User: How can a small helical binder cover exposed hydrophobic side chains while satisfying the polar groups between them? The target is a peptidase family A16 protein from Ancylostoma, possibly a single domain of it.

Target sequence: MSTKQPIRLPKFELPKFSGELECFPEFWDVFSAAVHDNNSVPDTLKFLHLKNCLQGDVELVIRGLSMTEDSYNNAINLLHQRYHRPNFTRNALVNKLKDIKPATESAQSQRNTFSMISAIMIQLDKLEDNSESTVVMQLIRDKFPEYTRTKLAKRQHKHGTVFKTSQLLAALDTIIEQQEAVNYFK

Starting minibinder: SPDYSGLSVDEVIEIMEEYLAYVQEYKEKMKAFVRKYGSDLGKILLENFRILEGYLKEAIRKTKRTGKADYQEFANLVTFYQILMMFVERLL

Predicted complex (target, then binder):
């Protein structure tokens, strides 16, 4: 069927949520900015849109709610009770970090591993901070080959104090970039 | 939320008038749909088209009178329209 739209403005993208605890903060940020915080949209329409965003077993959380104005706020409360679980979400993110396959010695493998780690650390940073875990930083170091770990140890020694997580990631980025540059100029 | 502050006041008015025309058209289509099928979803959408129509009319009038655009209100109304149309496309 044909769609009617003023063409001058970007199309609205539907955020989706499939129930992964670590994905709930990003889903909520997008949904709240577009829908929840939009005072022009009535709660009944907010609720319809929310249901359209939910996939799989997530719908079961709100299935019993009828289409009343109170149901939107009840749905939001139920979703937050189930999925705004910073301790469980932190554990899920740490387990994803543990499951990352260590990089090989190639610069490309190290760049790919670094990118996966960086995405997880961005999500961990959203969870109100206790991210300066010695365990998390050691999990990160263990994903890289001995050459990279040796360079990292030398940088930390020159730094004079134990790296914070952001400093560790910045140092890794630089060490990998230097390896990428050597391959480029061969 | 999208940043529309690069649009002139005249451009904001023109876009809101286009949206109002579409809203009025789909309000009438939804009235006909509800009359024919008695759809509960259709009734909800029809009420929301009426609300959006009122907001667009008031926003247009205020913007023309003051010569100033409320870009947050504009962004909110655009999103409201876009959400409505997602459901209309499935129903009509």
């Amino acid at each position: 069927m044909s769609t009617k739209q003023p063409i001058r403005l970007p199309k609205f993208e539907l955020p989706k949520f499939s129930g992964e605890l670590e994905c709930f903060p990003e889903f909520w940020d997008v949904f709240s900015a577009a829908v929840h915080d939009n005072n022009s949209v009535p709660d009944t329409l907010k609720f319809l849109h929310l249901k359209n965003c939910l996939q799989g077993d997530v719908e079961l959380v709100i299935r019993g709610l009828s289409m009343t104005e109170d149901s939107y706020n009840n749905a939001i409360n139920l979703l937050h009770q189930r999925y705004h679980r910073p301790n469980f979400t932190r554990n899920a993110l740490v387990n994803k970090l543990k499951d990352i396959k260590p990089a090989t010695e190639s610069a490309q493998s190290q760049r790919n591993t670094f990118s996966m780690i960086s995405a997880i650390m961005i999500q961990l940073d959203k969870l109100e901070d206790n991210s300066e875990s010695t365990v998390v930083m050691q999990l990160i170091r263990d994903k890289f080959p001995e050459y990279t770990r040796t360079k990292l140890a030398k940088r930390q020694h020159k730094h004079g104090t134990v790296f914070k997580t952001s400093q560790l990631l910045a140092a890794l980025d630089t060490i990998i970039e230097q390896q990428e540059a050597v391959n480029y100029f061969k | 939320s999208p940043d529309y502050s690069g649009l002139s006041v005249d451009e904001v008015i023109e876009i809101m008038e286009e949206y109002l025309a579409y809203v009025q058209e789909y309000k009438e289509k939804m009235k006909a749909f509800v009359r024919k099928y008695g759809s509960d979803l259709g009734k909800i959408l029809l009420e929301n088209f009426r609300i959006l129509e009122g907001y667009l009319k008031e926003a247009i009038r205020k913007t023309k009178r003051t010569g100033k655009a409320d870009y947050q209100e504009f962004a909110n109304l655009v999103t409201f329209y876009q959400i409505l149309m997602m459901f209309v496309e499935r129903l009509l």

Model: The starting binder lays helix 3 across target L9, F12, L45 and H49. Helix 1 meets the target loop around K4 and P6, and helix 2 sits by target P42 and L48. All structures here are models, so every effect on binding is predicted rather than measured. Each candidate mutates the reference, the best binder so far, and its mutations carry forward only if it ranks higher.

User: What do Q82I and R90T do?

Model: The candidate ranks about level with the reference. On helix 3, isoleucine trades a hydrogen bond to the target P10 backbone for packing against target L9 and P10, while threonine loses arginine's bond to target N52. The added packing may offset these losses.

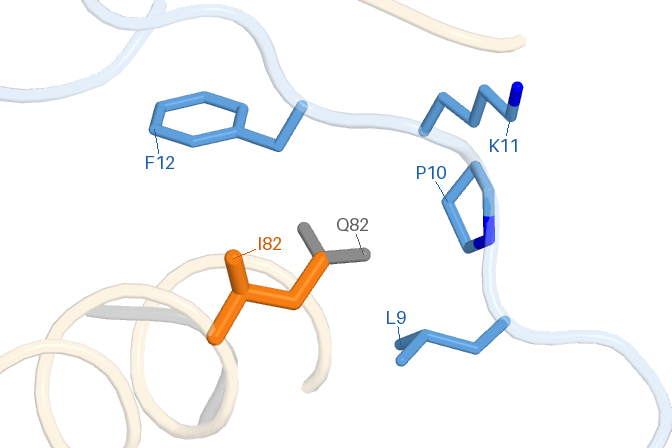
Q82I is shown beside target L9, P10, K11 and F12, with the old side chain gray, the new one orange and target residues blue. These views use one predicted model apiece and draw its polar contacts as dashes; the discussion ignores those that don't recur across predictions.

User: How about F74T with E89L?

Model: The calculation strongly disfavors them. Position 74 on helix 3 lets go of target L9, which the new leucine only grazes. Binder Y4 and V78 also lose that residue, suggesting that F74 helps organize a hydrophobic cluster around it.

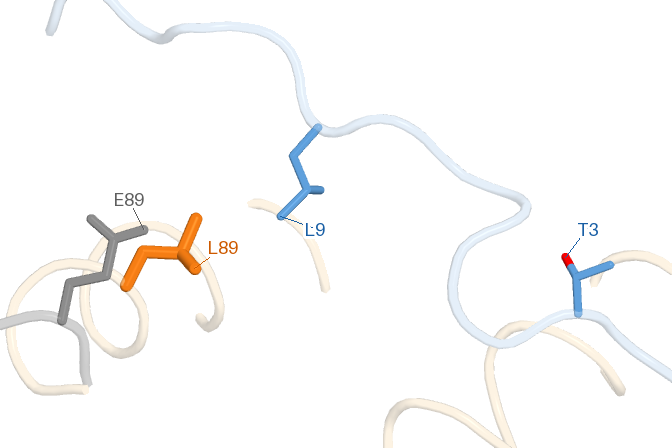
E89L is shown with target T3 and L9.

User: And L77F with I83V?

Model: This candidate ranks far lower. In the reference, helix 3 sets I83 against target F12, L45 and H49, and L77 skims target S40. The mutant cannot be placed reliably on the target, so its contacts are unknown.

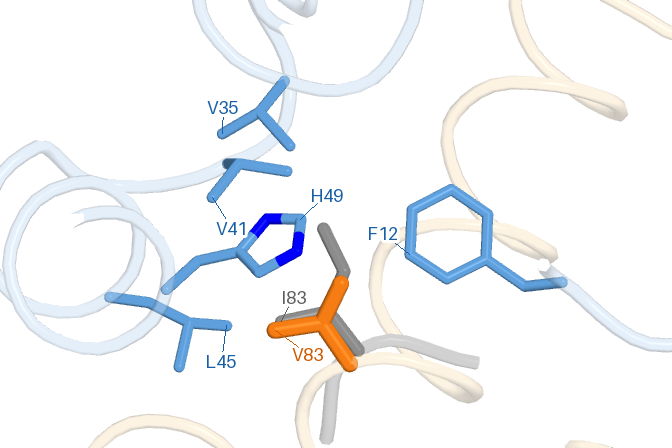
I83V appears among target F12, V35, V41, L45 and H49.

User: What happens with L41F and F80R?

Model: They are computed to be highly unfavorable. Binder L41 on helix 2 normally meets target L48, and F80 on helix 3 covers target S40, V41, P42 and L45. No dependable arrangement emerges for the mutant. Burying a charge on that largely nonpolar patch is a plausible cost, though L41F may contribute.

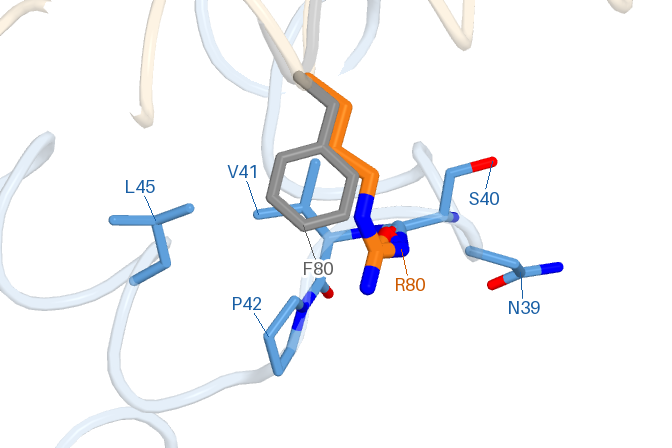
F80R is drawn with target S40, V41, P42 and L45.

User: What about Y22I with I83V?

Model: The pair ranks far lower. It replaces a helix 1 ring lying along target K4, Q5 and P6, and the binding geometry becomes uncertain. Both candidates containing I83V fare badly, hinting that valine is too short there, but neither isolates it.

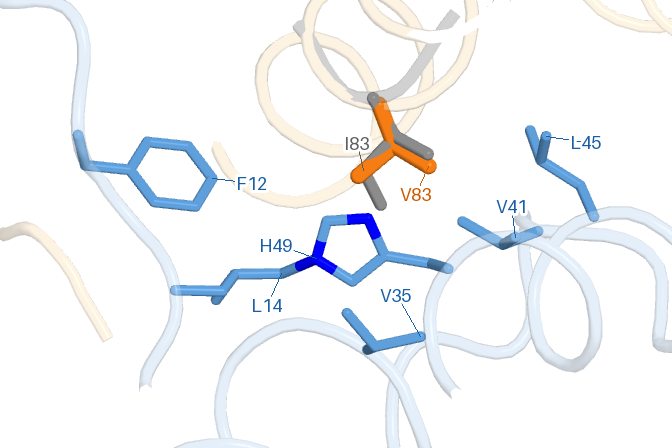
I83V is shown near target F12, L14, L45 and H49.

User: How do I15V and E25L fare?

Model: The calculation is essentially indifferent. On helix 1, position 15 goes from brushing target L9 to resting against target I7, while E25L removes a salt bridge to target K4. Binder Y19 and Y22 also leave target P6, so this edge seems adaptable.

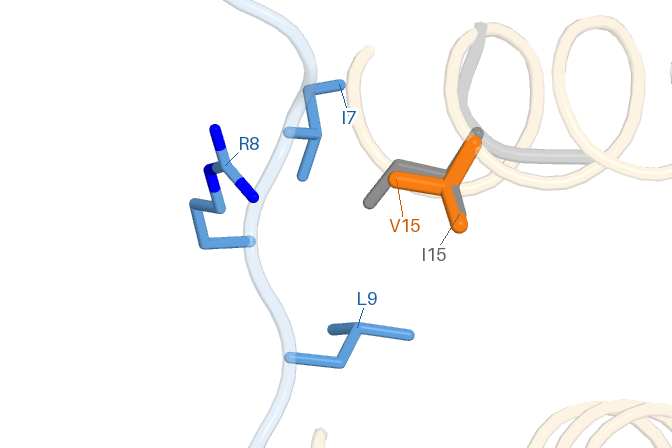
I15V appears alongside target I7, R8 and L9.

User: And E18R with L77F?

Model: They are computed to be strongly unfavorable. Position 18 on helix 1 grazes target P6 either way. F77 presses closer to target S40, while binder Y19 and Y22 lose target P6. The ring might shift the binder, or arginine might repel the positively charged target loop; the contacts do not settle it.

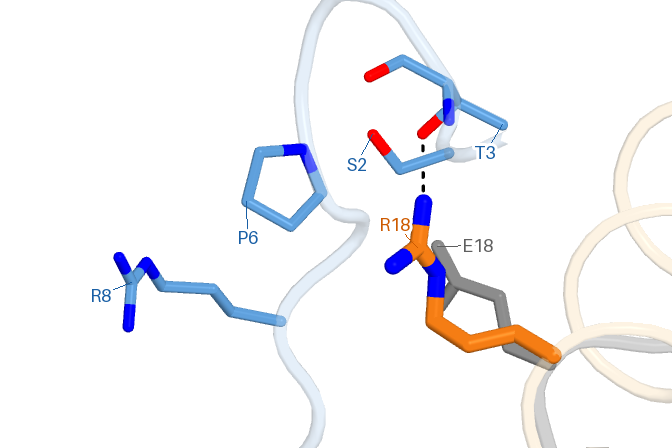
E18R is drawn with target S2, T3, P6 and R8.

User: What comes of V78W and Y81S?

Model: The candidate ranks lower. On helix 3, tryptophan keeps valine's contact with target L9. Serine loses tyrosine's packing on target P6 and its hydrogen bond to the target K4 backbone, presumably for lack of reach. Binder Q82 also loses its bond to target P10.

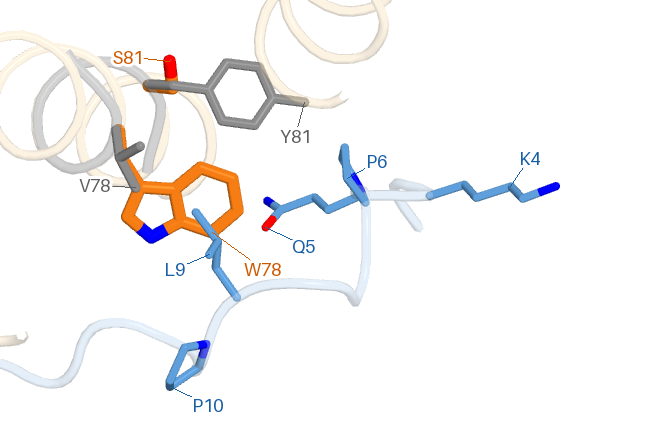
V78W and Y81S are shown with target K4, P6, L9 and P10.

User: What about F49L and T79I?

Model: The calculation favors this candidate, and it becomes the reference. Position 79 on helix 3 moves from target F12 to target A34, whose methyl group suits a nonpolar neighbor. Binder N48 gains a hydrogen bond to target T44, and Q82 one to the target F12 backbone, though some packing on target L45 and H49 loosens. Position 49 on helix 2 has no lasting target contact before or after, but could act indirectly.

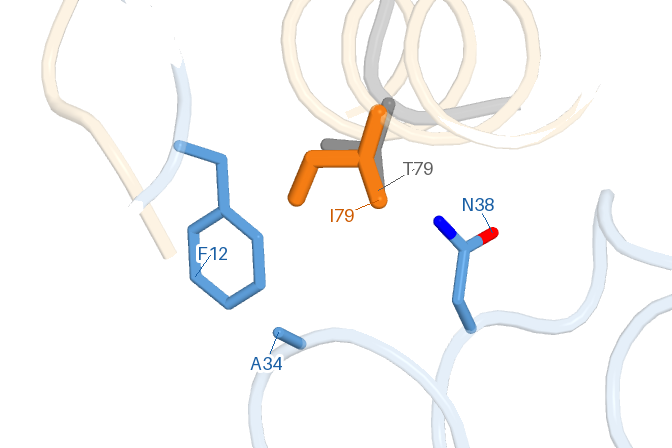
T79I appears with target F12, A34 and N38.

User: How do Y19M and M86G compare?

Model: They rank lower. Position 19 on helix 1 leaves target P6 and only skims target I7, while glycine removes light contacts with target H49 and N52. Binder F74 loses target L9, and Q82 its bond to target F12. Glycine's flexibility may also weaken helix 3.

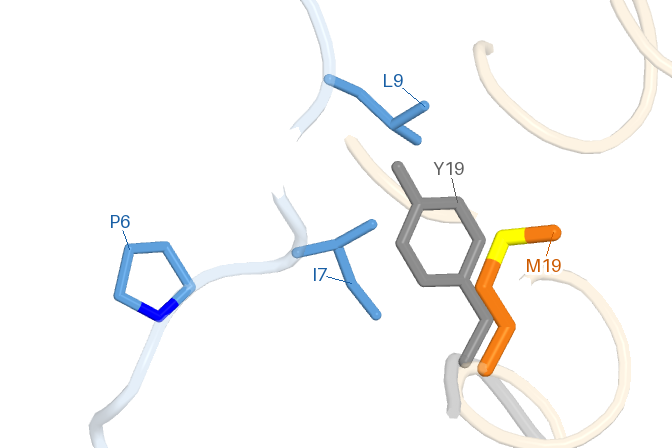
Y19M is shown beside target P6, I7 and L9.

User: And Y22F with Y55K?

Model: The pair is computed to be favorable, and both mutations join the reference. Without its hydroxyl, position 22 no longer holds target P6, while lysine on helix 2 lies against target S40 as tyrosine does. These contacts do not explain the gain.

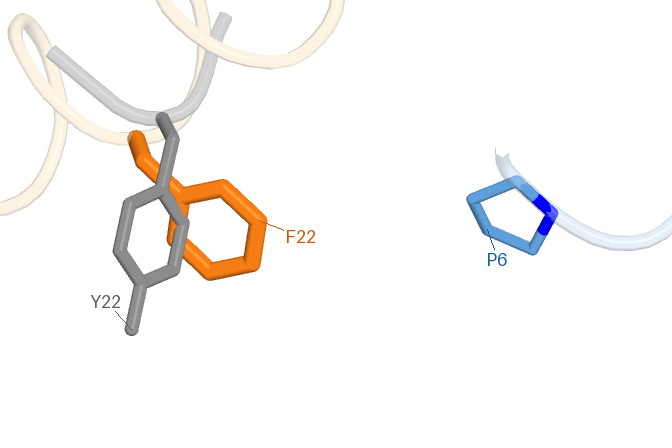
Y22F is drawn with target P6.

User: What do N48L and K68R do?

Model: They leave the ranking about unchanged. Leucine on helix 2 keeps target P42 and exchanges the hydrogen bond to target T44 for packing on target L45, apparently an even trade. Loop position 68 stays out of the interface.

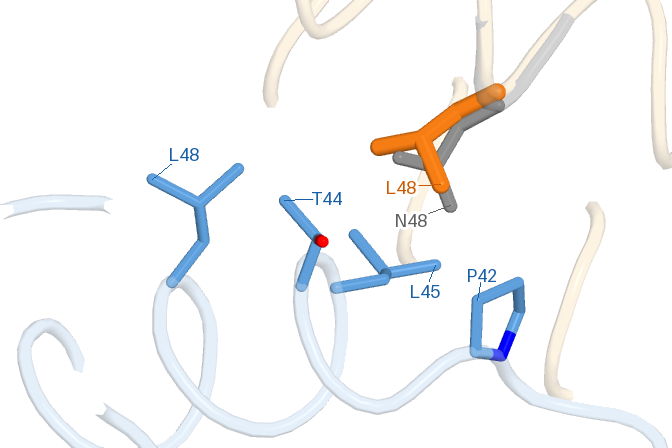
N48L appears among target P42, T44, L45 and L48.

User: What about N48M with F80G?

Model: The calculation heavily disfavors them. Methionine keeps target P42 but loses the bond to target T44, and glycine leaves only glancing contacts where the F80 ring covers the target. Since the N48L candidate tolerates losing that same bond, the missing ring is the likelier cause.

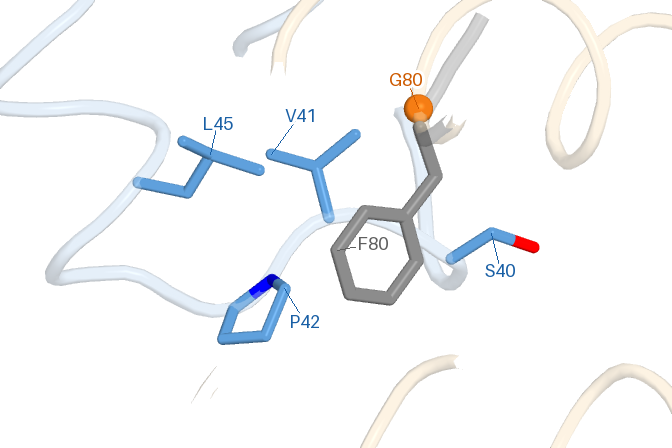
F80G is shown with target S40, V41, P42 and L45.

User: How do E14H and F87M fare?

Model: They are computed to be roughly neutral. Histidine on helix 1 gives up a salt bridge to target K4. Methionine on helix 3 loses target N52 but retains target L45, L48 and H49, suggesting that a flexible hydrophobic chain can stand in for this ring.

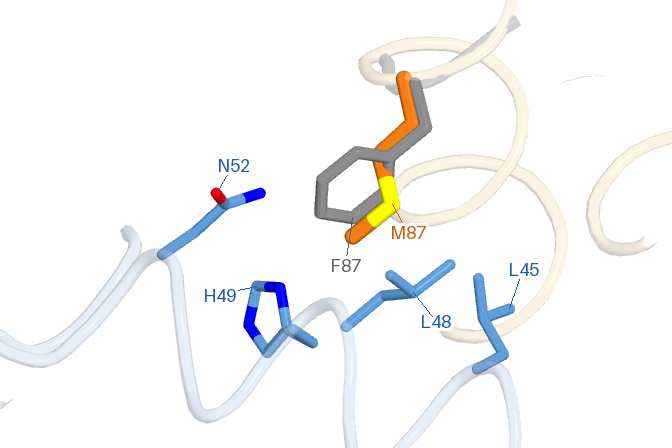
F87M is drawn beside target L45, L48, H49 and N52.

User: And L7F with L84N?

Model: This candidate ranks far lower. Loop residue F7 meets target L9 more fully, and N84 on helix 3 still touches target L45. However, binder F87 loses target L45, and N48 its bond to target T44. A polar amide against leucine probably sheds water without gaining a bonding partner, though L7F may share the blame.

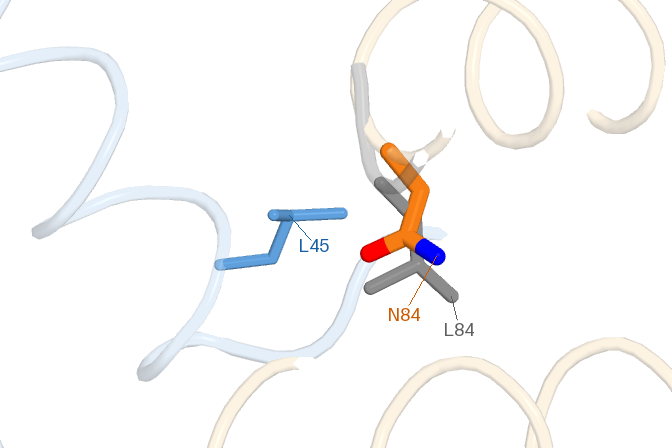
L84N is shown with target L45.

User: What happens with E14S and L77G?

Model: The ranking hardly moves. Serine drops the salt bridge to target K4, and glycine the faint contact with target S40. Together with the E14H candidate, this suggests that the salt bridge is dispensable.

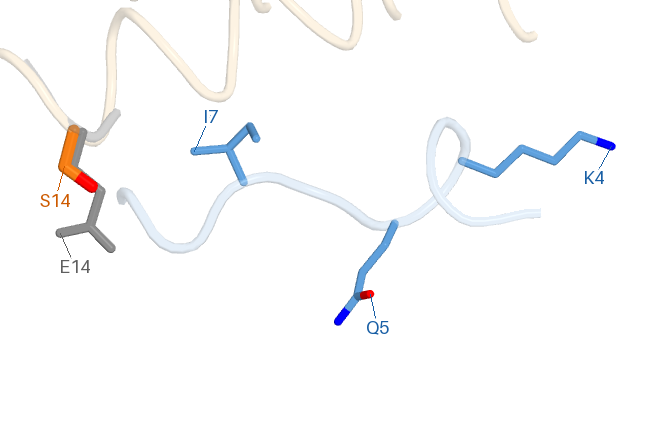
E14S appears near target K4, Q5 and I7.

User: How about I15Q and F80M?

Model: They are computed to be unfavorable. Glutamine keeps target L9 but loses target I7, while methionine reaches the same target residues as F80. Either polarity at position 15 or the loss of a broad, rigid ring could be responsible.

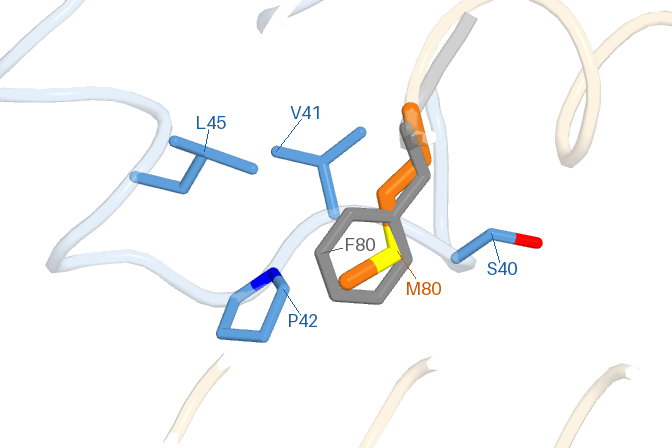
F80M is drawn among target S40, V41, P42 and L45.

User: And K43E with R90K?

Model: The calculation shows no clear preference. Position 43 on helix 2 stays off the target with either charge, and lysine only brushes target N52 where arginine forms a hydrogen bond. As with R90T, that bond seems to matter little.

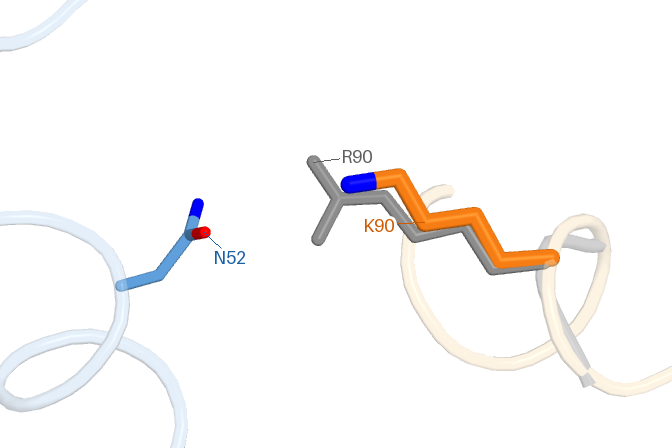
R90K is shown beside target N52.

User: Which design is best overall?

Model: The reference carrying F49L, T79I, Y22F and Y55K, which ranks far higher than the start and has a confidently predicted interface.

Its sequence: SPDYSGLSVDEVIEIMEEYLAFVQEYKEKMKAFVRKYGSDLGKILLENLRILEGKLKEAIRKTKRTGKADYQEFANLVIFYQILMMFVERLL

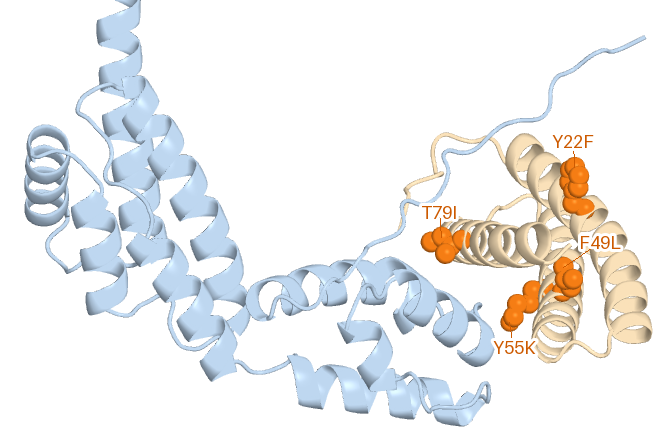
The whole complex shows the target in pale blue and the binder in pale orange, with side chains that differ from the start as orange spheres.

User: What does this target want from a binder?

Model: The predictions favor a hydrophobic face on helix 3: an aromatic F80 over target S40, V41, P42 and L45, aliphatic I83 and L84 against target L45, and phenylalanine or methionine at 87. They also favor nonpolar cover for target L9 from binder F74, V78 and I15. In the best model, binder I79 meets target A34, K55 lies by target S40, and Q82 bonds to the target loop's backbone. Binder L49 and F22 accompany these without lasting contacts of their own.

Because the mutations come in pairs, individual roles remain inferences. The salt bridges to target K4 and hydrogen bonds to target T44 and N52 look negotiable. The predictions argue against shrinking binder positions 74, 80, 81 or 83, putting charge or polarity at 80 or 84, and adding bulk at 77.